Researcher: Which surface of the target does the binder cover? The target is a thioredoxin domain-containing protein from Odoribacter, and the binder is a 73-residue minibinder. Here are the sequences we start from.
Target: MRYFLIILLALGLSGKTTWAQVGEKVGEVKVLNVKNDTINLPMLGKEALLIFYQDPGHASQNEDLQDYFKAHPMNSSKIESYGVVNMAAAPLIPNGMIKRMARKRTRGTNAQVYFDPNNYLSRGWNLGDVNNASCVIAVDKDRIIRFFKAGQVTPAEMQQVIEWVNQNK
Starting binder: SKEELIEQFEKTDKIFRKEIKIIFNELDDLIEQAKNGNEEELKQLLEAKKVLIKLIIYYIIFVIIFIIQLSNL

Predicted complex (target, then binder):
């Protein structure tokens, strides 16, 4: 009986940490650009960021939100949006093929895509196991996570993200 | 346990089938592009497709063996 209450408290703290990514300050993360150069995650700590961190096998999961911002460009120097491919989530797909898929998704746009070969973003930002998901991550200019969802956003969550973007333009 | 083995198999099978389908589609697209250009690249891509088909056949055989072994538990 007593150990059950202690376990529940520990799980509650762990669960709070997991869903409490909102409000956490995040640090630098290394990613790859299309040329395979190792770079810092672009514009972190300098602008507000809307990041799509995606398992290649679930990249369409938040297509509606991505399509909204294609139709409604942010047009601001205060906020940036880009994709990061969670390559470790699709270990059978060759890297060259992953890059080809990313180019096809961004064709005809100014959208930038970066690559995470080994869960650097999910580990560095303590996002948990997000393999099998398309994540939506909003981080403000002070490196504070303001929105996080692993999986398809609901219509209410989509509106919340859109409002956040408009407030940070 | 038997339930844990089934769960792990289902997760792995979903990933494998999904990723293989993606690889096939992209490979077929590359092959189509190569038909209009580099003959050596086309030959290499067709050979890669043959290897991929063999891997799928071996996976199917593995699945059959796994199901038989599971039925003995």
């Amino acid at each position: 009986m007593r150990y059950f209450l202690i376990i529940l408290l520990a799980l509650g703290l762990s669960g709070k940490t997991t869903w409490a990514q909102v409000g956490e300050k995040v640090g630098e993360v290394k990613v790859l650009n299309v040329k395979n150069d190792t770079i810092n995650l672009p514009m972190l700590g300098k602008e507000a960021l809307l990041i799509f961190y995606q398992d290649p096998g679930h990249a369409s999961q938040n297509e509606d939100l991505q399509d909204y911002f294609k139709a409604h460009p942010m047009n601001s120097s205060k906020i940036e949006s880009y994709g990061v491919v969670n390559m470790a989530a699709a270990p059978l797909i060759p890297n060259g093929m992953i890059k080809r898929m990313a180019r096809k998704r961004t064709r005809g746009t100014n959208a930038q895509v970066y690559f995470d070969p080994n869960n650097y973003l999910s580990r560095g930002w303590n996002l948990g196991d997000v393999n099998n998901a398309s994540c939506v991550i909003a981080v403000d200019k002070d490196r504070i996570i303001r929105f996080f969802k692993a999986g398809q956003v609901t219509p209410a969550e989509m509106q919340q993200v859109i409002e956040w973007v408009n407030q940070n333009k | 346990s038997k339930e844990e083995l089934i769960e792990q198999f289902e997760k792995t099978d979903k990933i494998f089938r999904k990723e293989i389908k993606i690889i096939f589609n992209e490979l077929d697209d590359l092959i189509e592009q190569a038909k209009n250009g580099n003959e050596e690249e086309l030959k290499q891509l067709l050979e890669a497709k043959k290897v991929l088909i063999k891997l799928i056949i071996y996976y199917i055989i593995f699945v059959i063996i796994f199901i038989i072994q599971l039925s003995n538990l």

Modeller: It covers a mostly greasy patch, where the target's loop A90–P94 meets a helix carrying M97 and M101. The same helix adds positive charge through R100 and K104, and the loops D55–H58 and N131–N132 lie at the edge. In the starting binder, helix 1 does much of the work: F16, E19, I22 and I23 meet the greasy part, while E26, D29 and L30 reach the charged part. Everything here, poses and rankings alike, is computed; no assay has tested any of it.

Researcher: Round one makes three swaps in helix 1: F16I, K18S and E19V. F16 rests on the target's L92, K18 grazes H58, and E19 lies along A90, P91, L92 and I93 with an H-bond to the backbone of L92. In what direction, if any, would they move binding?

Modeller: Downward, by prediction, so the starting design stays the parent. The model can't place this variant reliably, so no new contacts can be read. V19 has no polar group to keep E19's H-bond, which may contribute, but the three swaps can't be separated.

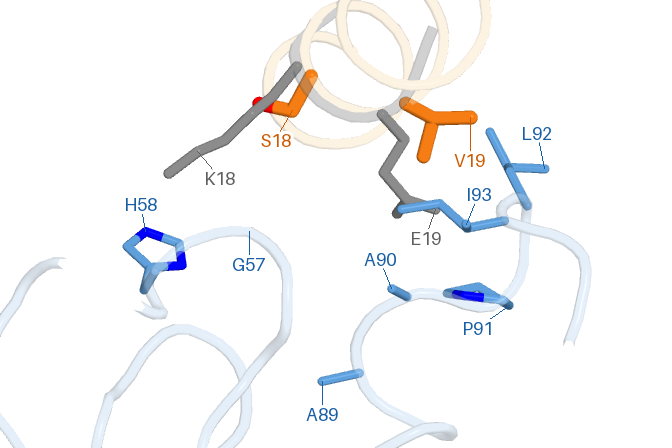
Close-up of E19V and K18S laid onto the earlier design's pose, with old side chains gray, new ones orange and target residues G57, H58, A89, A90, P91, L92 and I93 blue. Each close-up shows one of several predicted models, with close polar atoms joined by dashes; a bond that most other predictions lack is treated as absent in the text.

Researcher: Round two revisits those positions in the same parent with F16L, K18L and E19N. The old contacts are as before: F16 on L92, K18 near H58, E19 along A90–I93. Should this variant be considered a downgrade?

Modeller: Yes, a predicted downgrade, and the parent stands. Again the pose is too uncertain to show what the new residues touch. N19 is polar but lacks glutamate's charge, and L18 gives up lysine's; either loss could matter, and the trio doesn't say which.

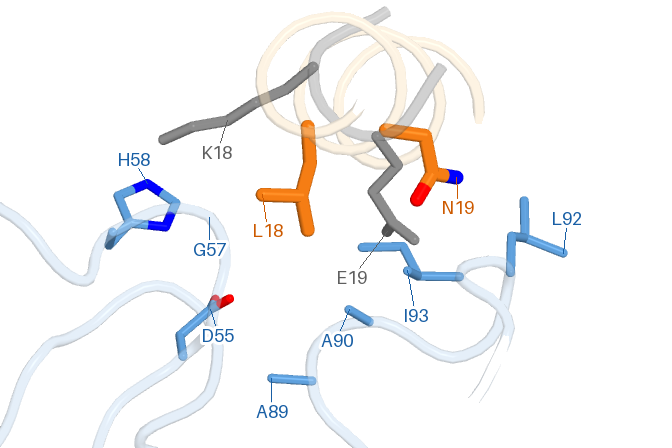
Close-up of E19N and K18L with target residues D55, G57, H58, A89, A90, L92 and I93.

Researcher: Round three is a single swap, E26N. In the parent, E26 lies against the target's M97 and M101 and forms salt bridges with R100 and K104. What happens to predicted affinity?

Modeller: It falls, and E26 is kept. No dependable pose comes back, so N26's contacts are unknown. The likely reason is charge: asparagine is neutral and can't form a salt bridge with R100 or K104.

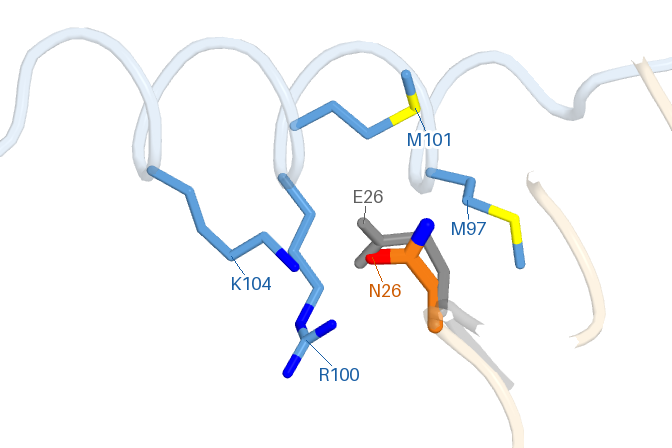
Close-up of E26N laid onto the earlier design's pose, with target residues M97, R100, M101 and K104.

Researcher: Round four combines F16M, E19I and I23F. F16 touches L92; E19 covers A90–I93 and H-bonds to the backbone of L92; I23 sits against L92, I93, P94 and M97. True or false: this trio would favor binding relative to the parent?

Modeller: False; predicted binding is about level, and the parent is unchanged. The pose shifts. I19 keeps only L92 and I93, while M16 and F23 hold no steady contact. Elsewhere, the binder's I15 gains P91, and K18 gains D55 and an H-bond to the backbone of A89, while E26 loses M97. These gains may offset the losses.

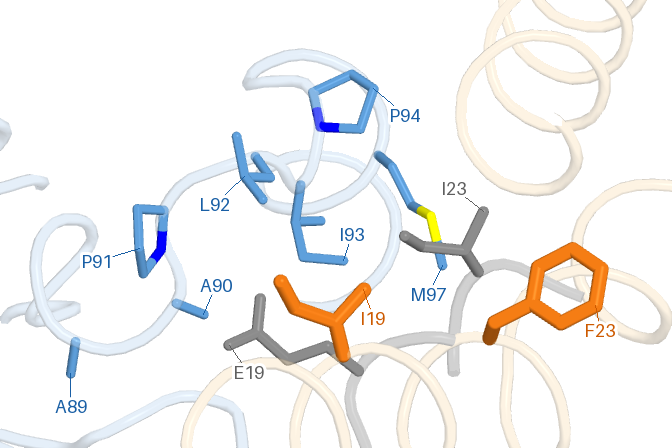
Close-up of E19I and I23F with target residues A89, A90, P91, L92, I93, P94 and M97.

Researcher: Round five isolates F16L, again where F16 rests on the target's L92. Does it strengthen or weaken the complex?

Modeller: Neither, by prediction; the two rank about the same, and F16 stays in the parent. L16 still rests on L92. Leucine is also greasy, so an aromatic ring doesn't seem essential here.

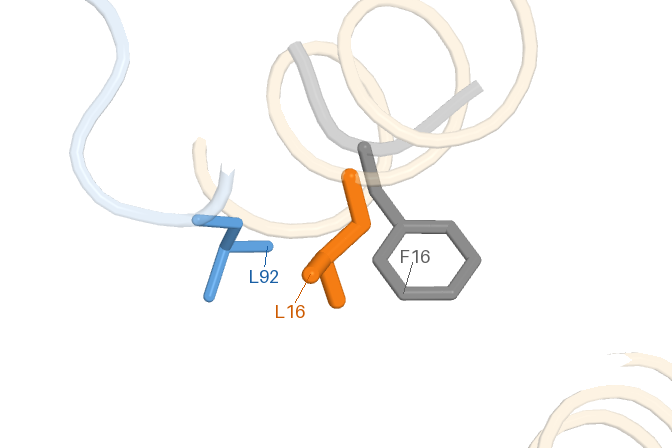
Close-up of F16L with target residue L92.

Researcher: Round six puts proline at the same place: F16P, replacing the side chain that meets L92. In what direction would that move binding?

Modeller: Downward, the model predicts, and the parent keeps F16. The variant's placement is too doubtful to read contacts. Proline is nonpolar too, but it disrupts helices, and position 16 lies within helix 1. That is the probable problem.

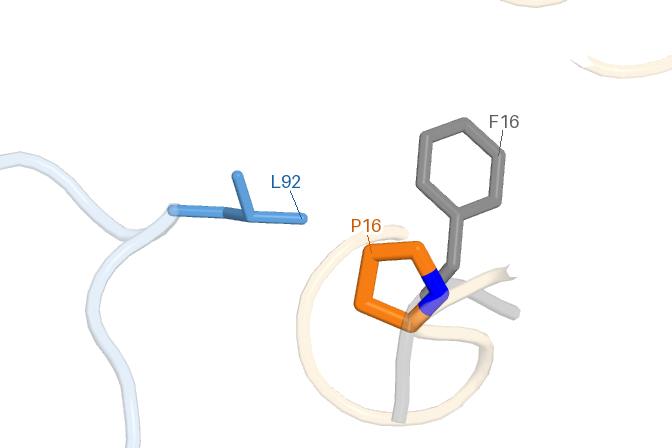
Close-up of F16P laid onto the earlier design's pose, with target residue L92.

Researcher: Round seven is I23V, a small trim to a residue that touches the target's L92, I93, P94 and M97. Is the variant a downgrade from the parent?

Modeller: Yes, a predicted downgrade, so I23 remains. No trustworthy pose shows what V23 touches. Valine is greasy but smaller, so it may fill this spot less well.

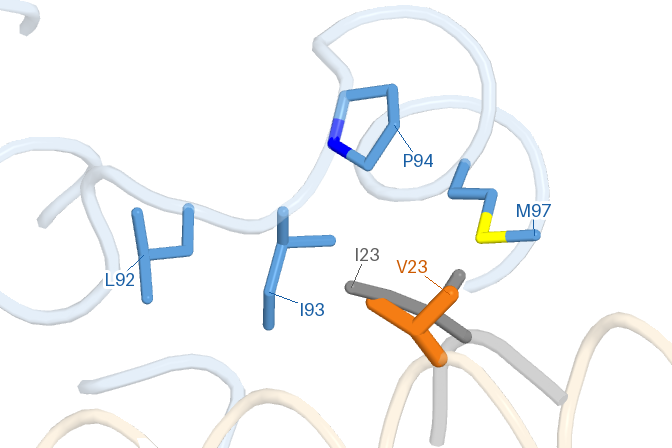
Close-up of I23V with target residues L92, I93, P94 and M97.

Researcher: Round eight returns to position 26 with E26H. The old glutamate rests on M97 and M101 and pairs with the target's R100 and K104. How does predicted affinity change?

Modeller: It falls, and the parent still has E26. The contacts of H26 can't be assigned with any assurance. Histidine is neutral or positive, never negative, so it can't replace the salt bridges to two basic residues.

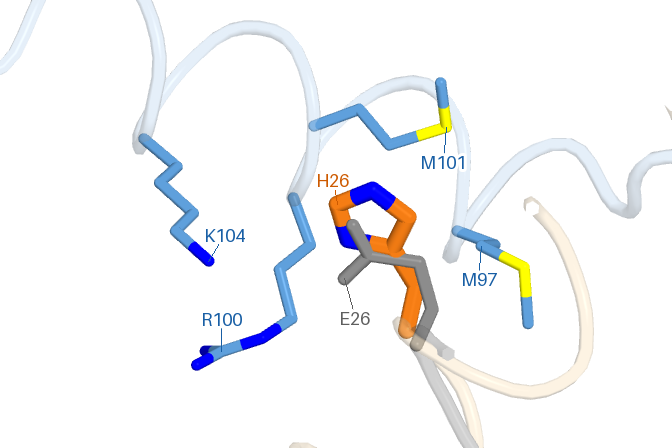
Close-up of E26H with target residues M97, R100, M101 and K104.

Researcher: Round nine moves along helix 1 to D29S. D29 forms salt bridges with the target's R100 and K104. True or false: the swap would favor binding?

Modeller: False; it is predicted to disfavor binding, and D29 is kept. The model gives no clear placement for S29. Serine is polar but uncharged, so losing the attraction to R100 and K104 is a reasonable explanation.

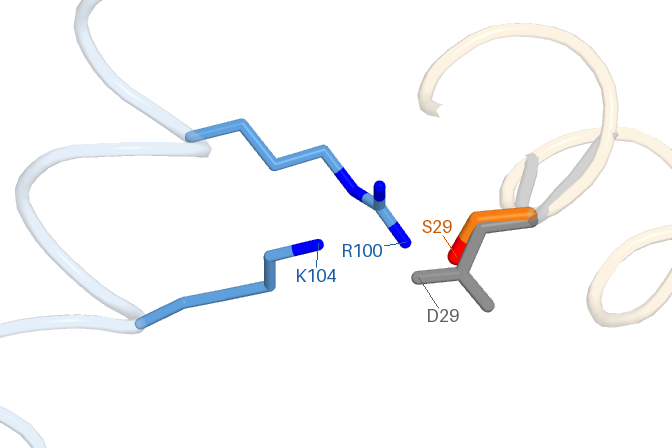
Close-up of D29S laid onto the earlier design's pose, with target residues R100 and K104.

Researcher: Round ten tries a greasy residue at position 26: E26L. It could suit M97 and M101, which E26 touches, but E26 also pairs with R100 and K104. Does E26L strengthen or weaken the complex?

Modeller: It weakens it, by prediction, and the parent is unchanged. L26's contacts remain unresolved. Leucine is close to glutamate in size but has no charge, so the penalty again points to the salt bridges.

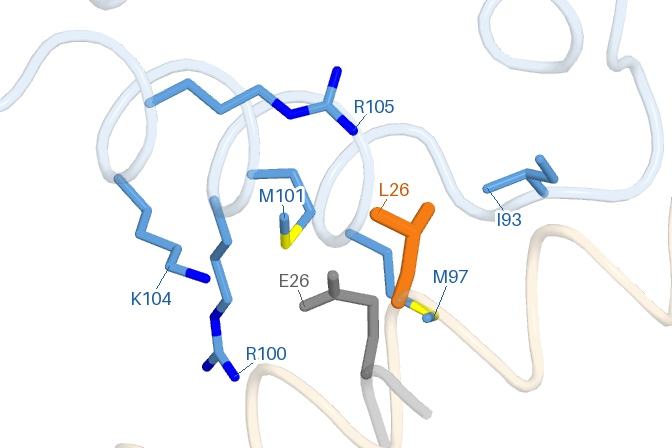
Close-up of E26L with target residues I93, M97, R100, M101, K104 and R105.

Researcher: Round eleven makes three swaps: E19L, I22V and Q33E. E19 spans A90–I93 and H-bonds to the backbone of L92, I22 touches G57, I93 and M101, and Q33 only skims R100. Which way does binding move?

Modeller: Downward, in the model's ranking, and the parent stays. No firm pose emerges. L19 can't make E19's side-chain H-bond, and V22 is smaller than isoleucine; both are plausible costs, but neither is isolated.

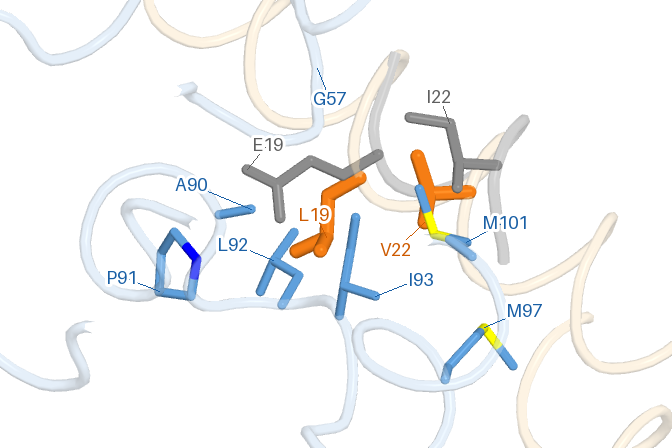
Close-up of E19L and I22V laid onto the earlier design's pose, with target residues G57, A90, P91, L92, I93, M97 and M101.

Researcher: Round twelve changes position 19 alone, with E19D. The charge stays, but the side chain shortens. E19 touches A90, P91, L92 and I93 and H-bonds to the backbone of L92. Is this a downgrade?

Modeller: No, an upgrade, and a large one by prediction; E19D becomes the parent. D19 keeps A90, L92, I93 and the H-bond to L92's backbone, but not P91. The binder's I15 now covers P91, and K18 H-bonds to the backbone of A89. The shorter acid may fit closer while keeping its polar contact.

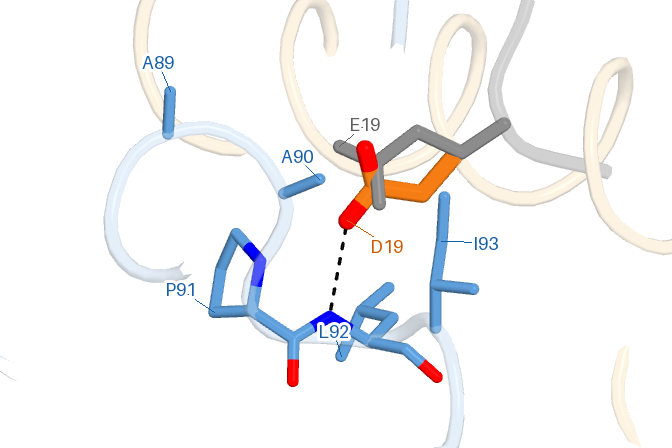
Close-up of E19D with target residues A89, A90, P91, L92 and I93.

Researcher: Round thirteen adds K14Q, F16W and E26D to the new parent. K14 brushes the target's N132, F16 rests on L92, and E26 touches M97 and M101 while pairing with R100 and K104. What happens to predicted affinity?

Modeller: It falls sharply, and the parent carries on without these swaps. There is no pose firm enough to read. Tryptophan is bulkier than phenylalanine, and aspartate is shorter than glutamate, so either could fit poorly; the round can't separate them.

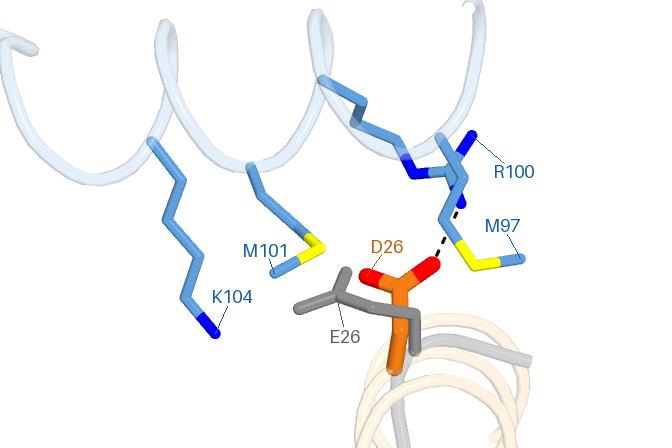
Close-up of E26D with target residues M97, R100, M101 and K104.

Researcher: Round fourteen makes three swaps away from the target: D28K in helix 1, N38S in a loop and L73Q at the chain's end. None of the old residues has a steady contact. True or false: together they would favor binding?

Modeller: True, and by a wide margin in the predictions; all three join the parent. The new residues don't touch the target steadily either. Elsewhere, I15 gains L92, K18 gains an H-bond to the backbone of N131, and I22 trades M101 for P56. I23 loses P94, and E26 loses its salt bridge with R100. These contacts don't explain so large a gain, or show which swap matters.

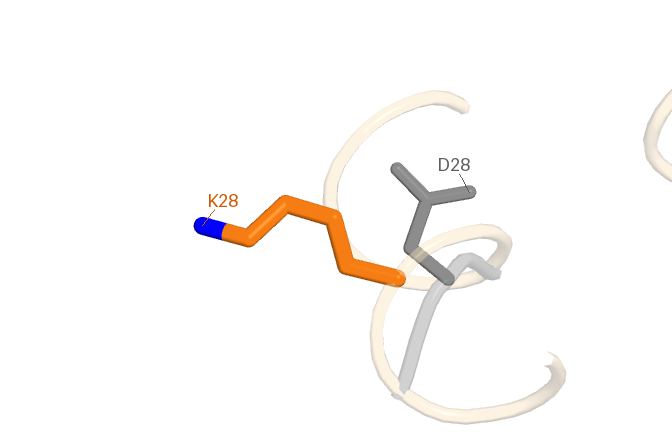
Close-up of D28K, with the old binder laid onto the new pose and no target residue near enough to be drawn.

Researcher: Round fifteen moves to helix 2 with Q44N. Q44 rests against the target's R100. Does the swap strengthen or weaken the complex?

Modeller: It does neither, by prediction, so Q44 stays in the parent. N44 still rests against R100. Both side chains are neutral amides, and the shorter one seems to serve about equally well.

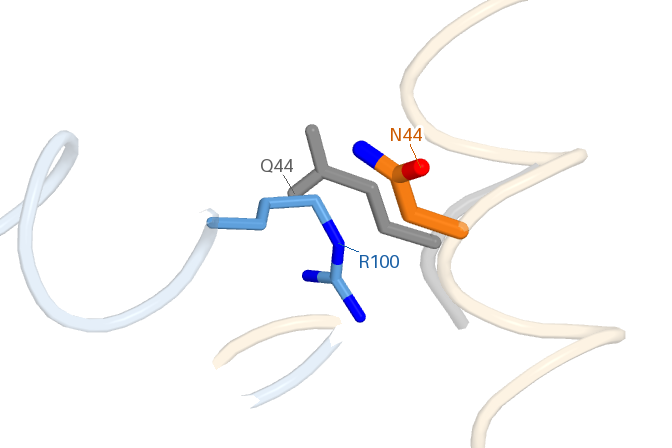
Close-up of Q44N with target residue R100.

Researcher: Round sixteen combines D19T, E47M and V51S. D19 touches A90, L92 and I93 and H-bonds to the backbone of L92. In helix 2, E47 forms a salt bridge with R100, and V51 lies on P94 and M97. In what direction does binding move?

Modeller: Steeply downward, by prediction; the parent is unchanged. T19 keeps L92 and I93 but loses A90 and the H-bond. M47 has no steady contact, and S51 only skims P94. K18 loses N131's backbone, I22 swaps P56 for M101, and I23 loses I93. E26 and D29 gain salt bridges with R100, apparently not enough to compensate. Lost charge and greasy contact could both contribute, but no single swap can be blamed.

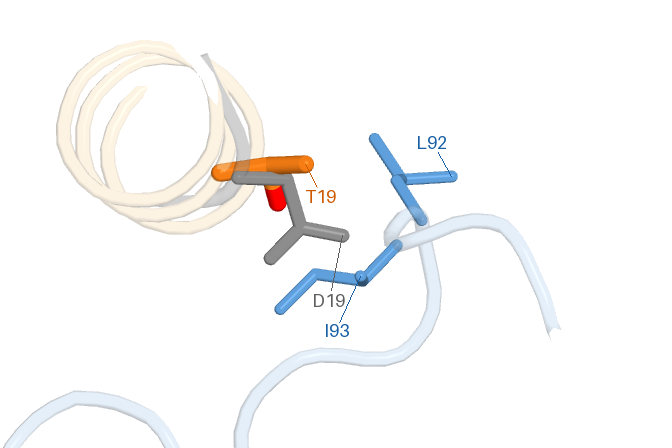
Close-up of D19T, with the old binder laid onto the new pose and target residues L92 and I93.

Researcher: Round seventeen reverses the charge at position 26 with E26K. In this parent, E26 touches M97 and M101 and forms a salt bridge with the target's K104. Should the variant be considered a downgrade?

Modeller: Yes, a severe one in the predictions, and E26 is retained. K26 can't be positioned reliably. The likely reason is repulsion: lysine puts a positive charge near K104, where the parent has an attractive pair.

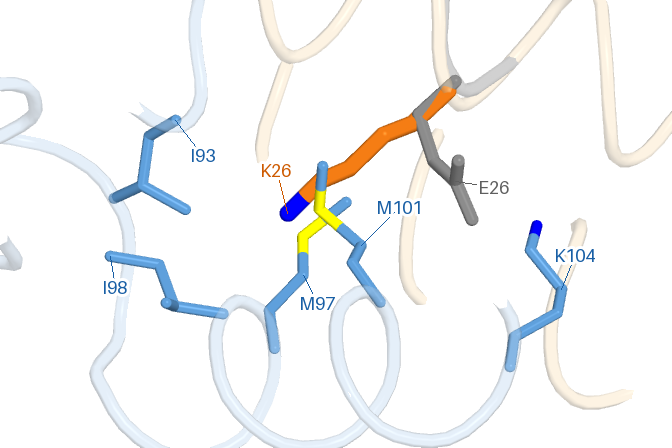
Close-up of E26K laid onto the earlier design's pose, with target residues I93, M97, I98, M101 and K104.

Researcher: Which design is best overall, and what does it carry?

Modeller: It is the parent from round fourteen: the starting binder plus E19D, D28K, N38S and L73Q. It is predicted to be far better than the start, with a confidently modelled interface.
Final binder: SKEELIEQFEKTDKIFRKDIKIIFNELKDLIEQAKNGSEEELKQLLEAKKVLIKLIIYYIIFVIIFIIQLSNQ

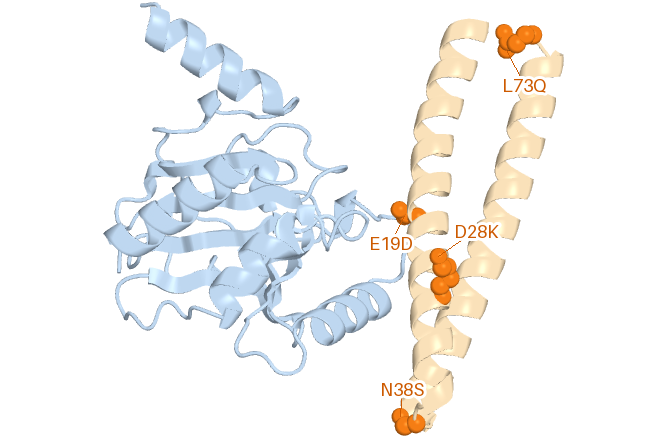
The whole final complex, with the target pale blue, the binder pale orange and the side chains that differ from the start shown as orange spheres.

Researcher: What does this target want from a binder?

Modeller: The predictions favor a greasy face on helix 1 against the target's A90–P94 loop and M97, with acids placed to meet polar or basic groups. At 16, F and L serve equally well when tested alone; proline is best avoided. At 23, isoleucine is preferred to valine, while phenylalanine appeared only in a level-ranking trio. I15 and I22 add greasy contact, though neither has a clean test.

Position 19 favors a short acid: D19 is far ahead of E19 and keeps the H-bond to L92's backbone. The uncharged replacements there never beat their parent, but all came with other swaps. K18 is worth keeping for its salt bridge with D55 and its H-bonds to N132 and the backbones of A89 and N131, though its own share is untested.

Position 26 has the clearest rule: keep glutamate. Neutral N and L, and H, all lose ground, and positive K loses much more; D remains unresolved. D29 mattered in the starting design, but its salt bridges are absent from the final interface, so its present value is uncertain.

On helix 2, an amide at 44 suits R100, in either length. An acid at 47 facing R100 and a greasy residue at 51 against P94 and M97 look sensible, but they were changed only together. Above all, avoid placing positive charge beside K104. The gain from D28K, N38S and L73Q is best treated as a package whose cause is unknown.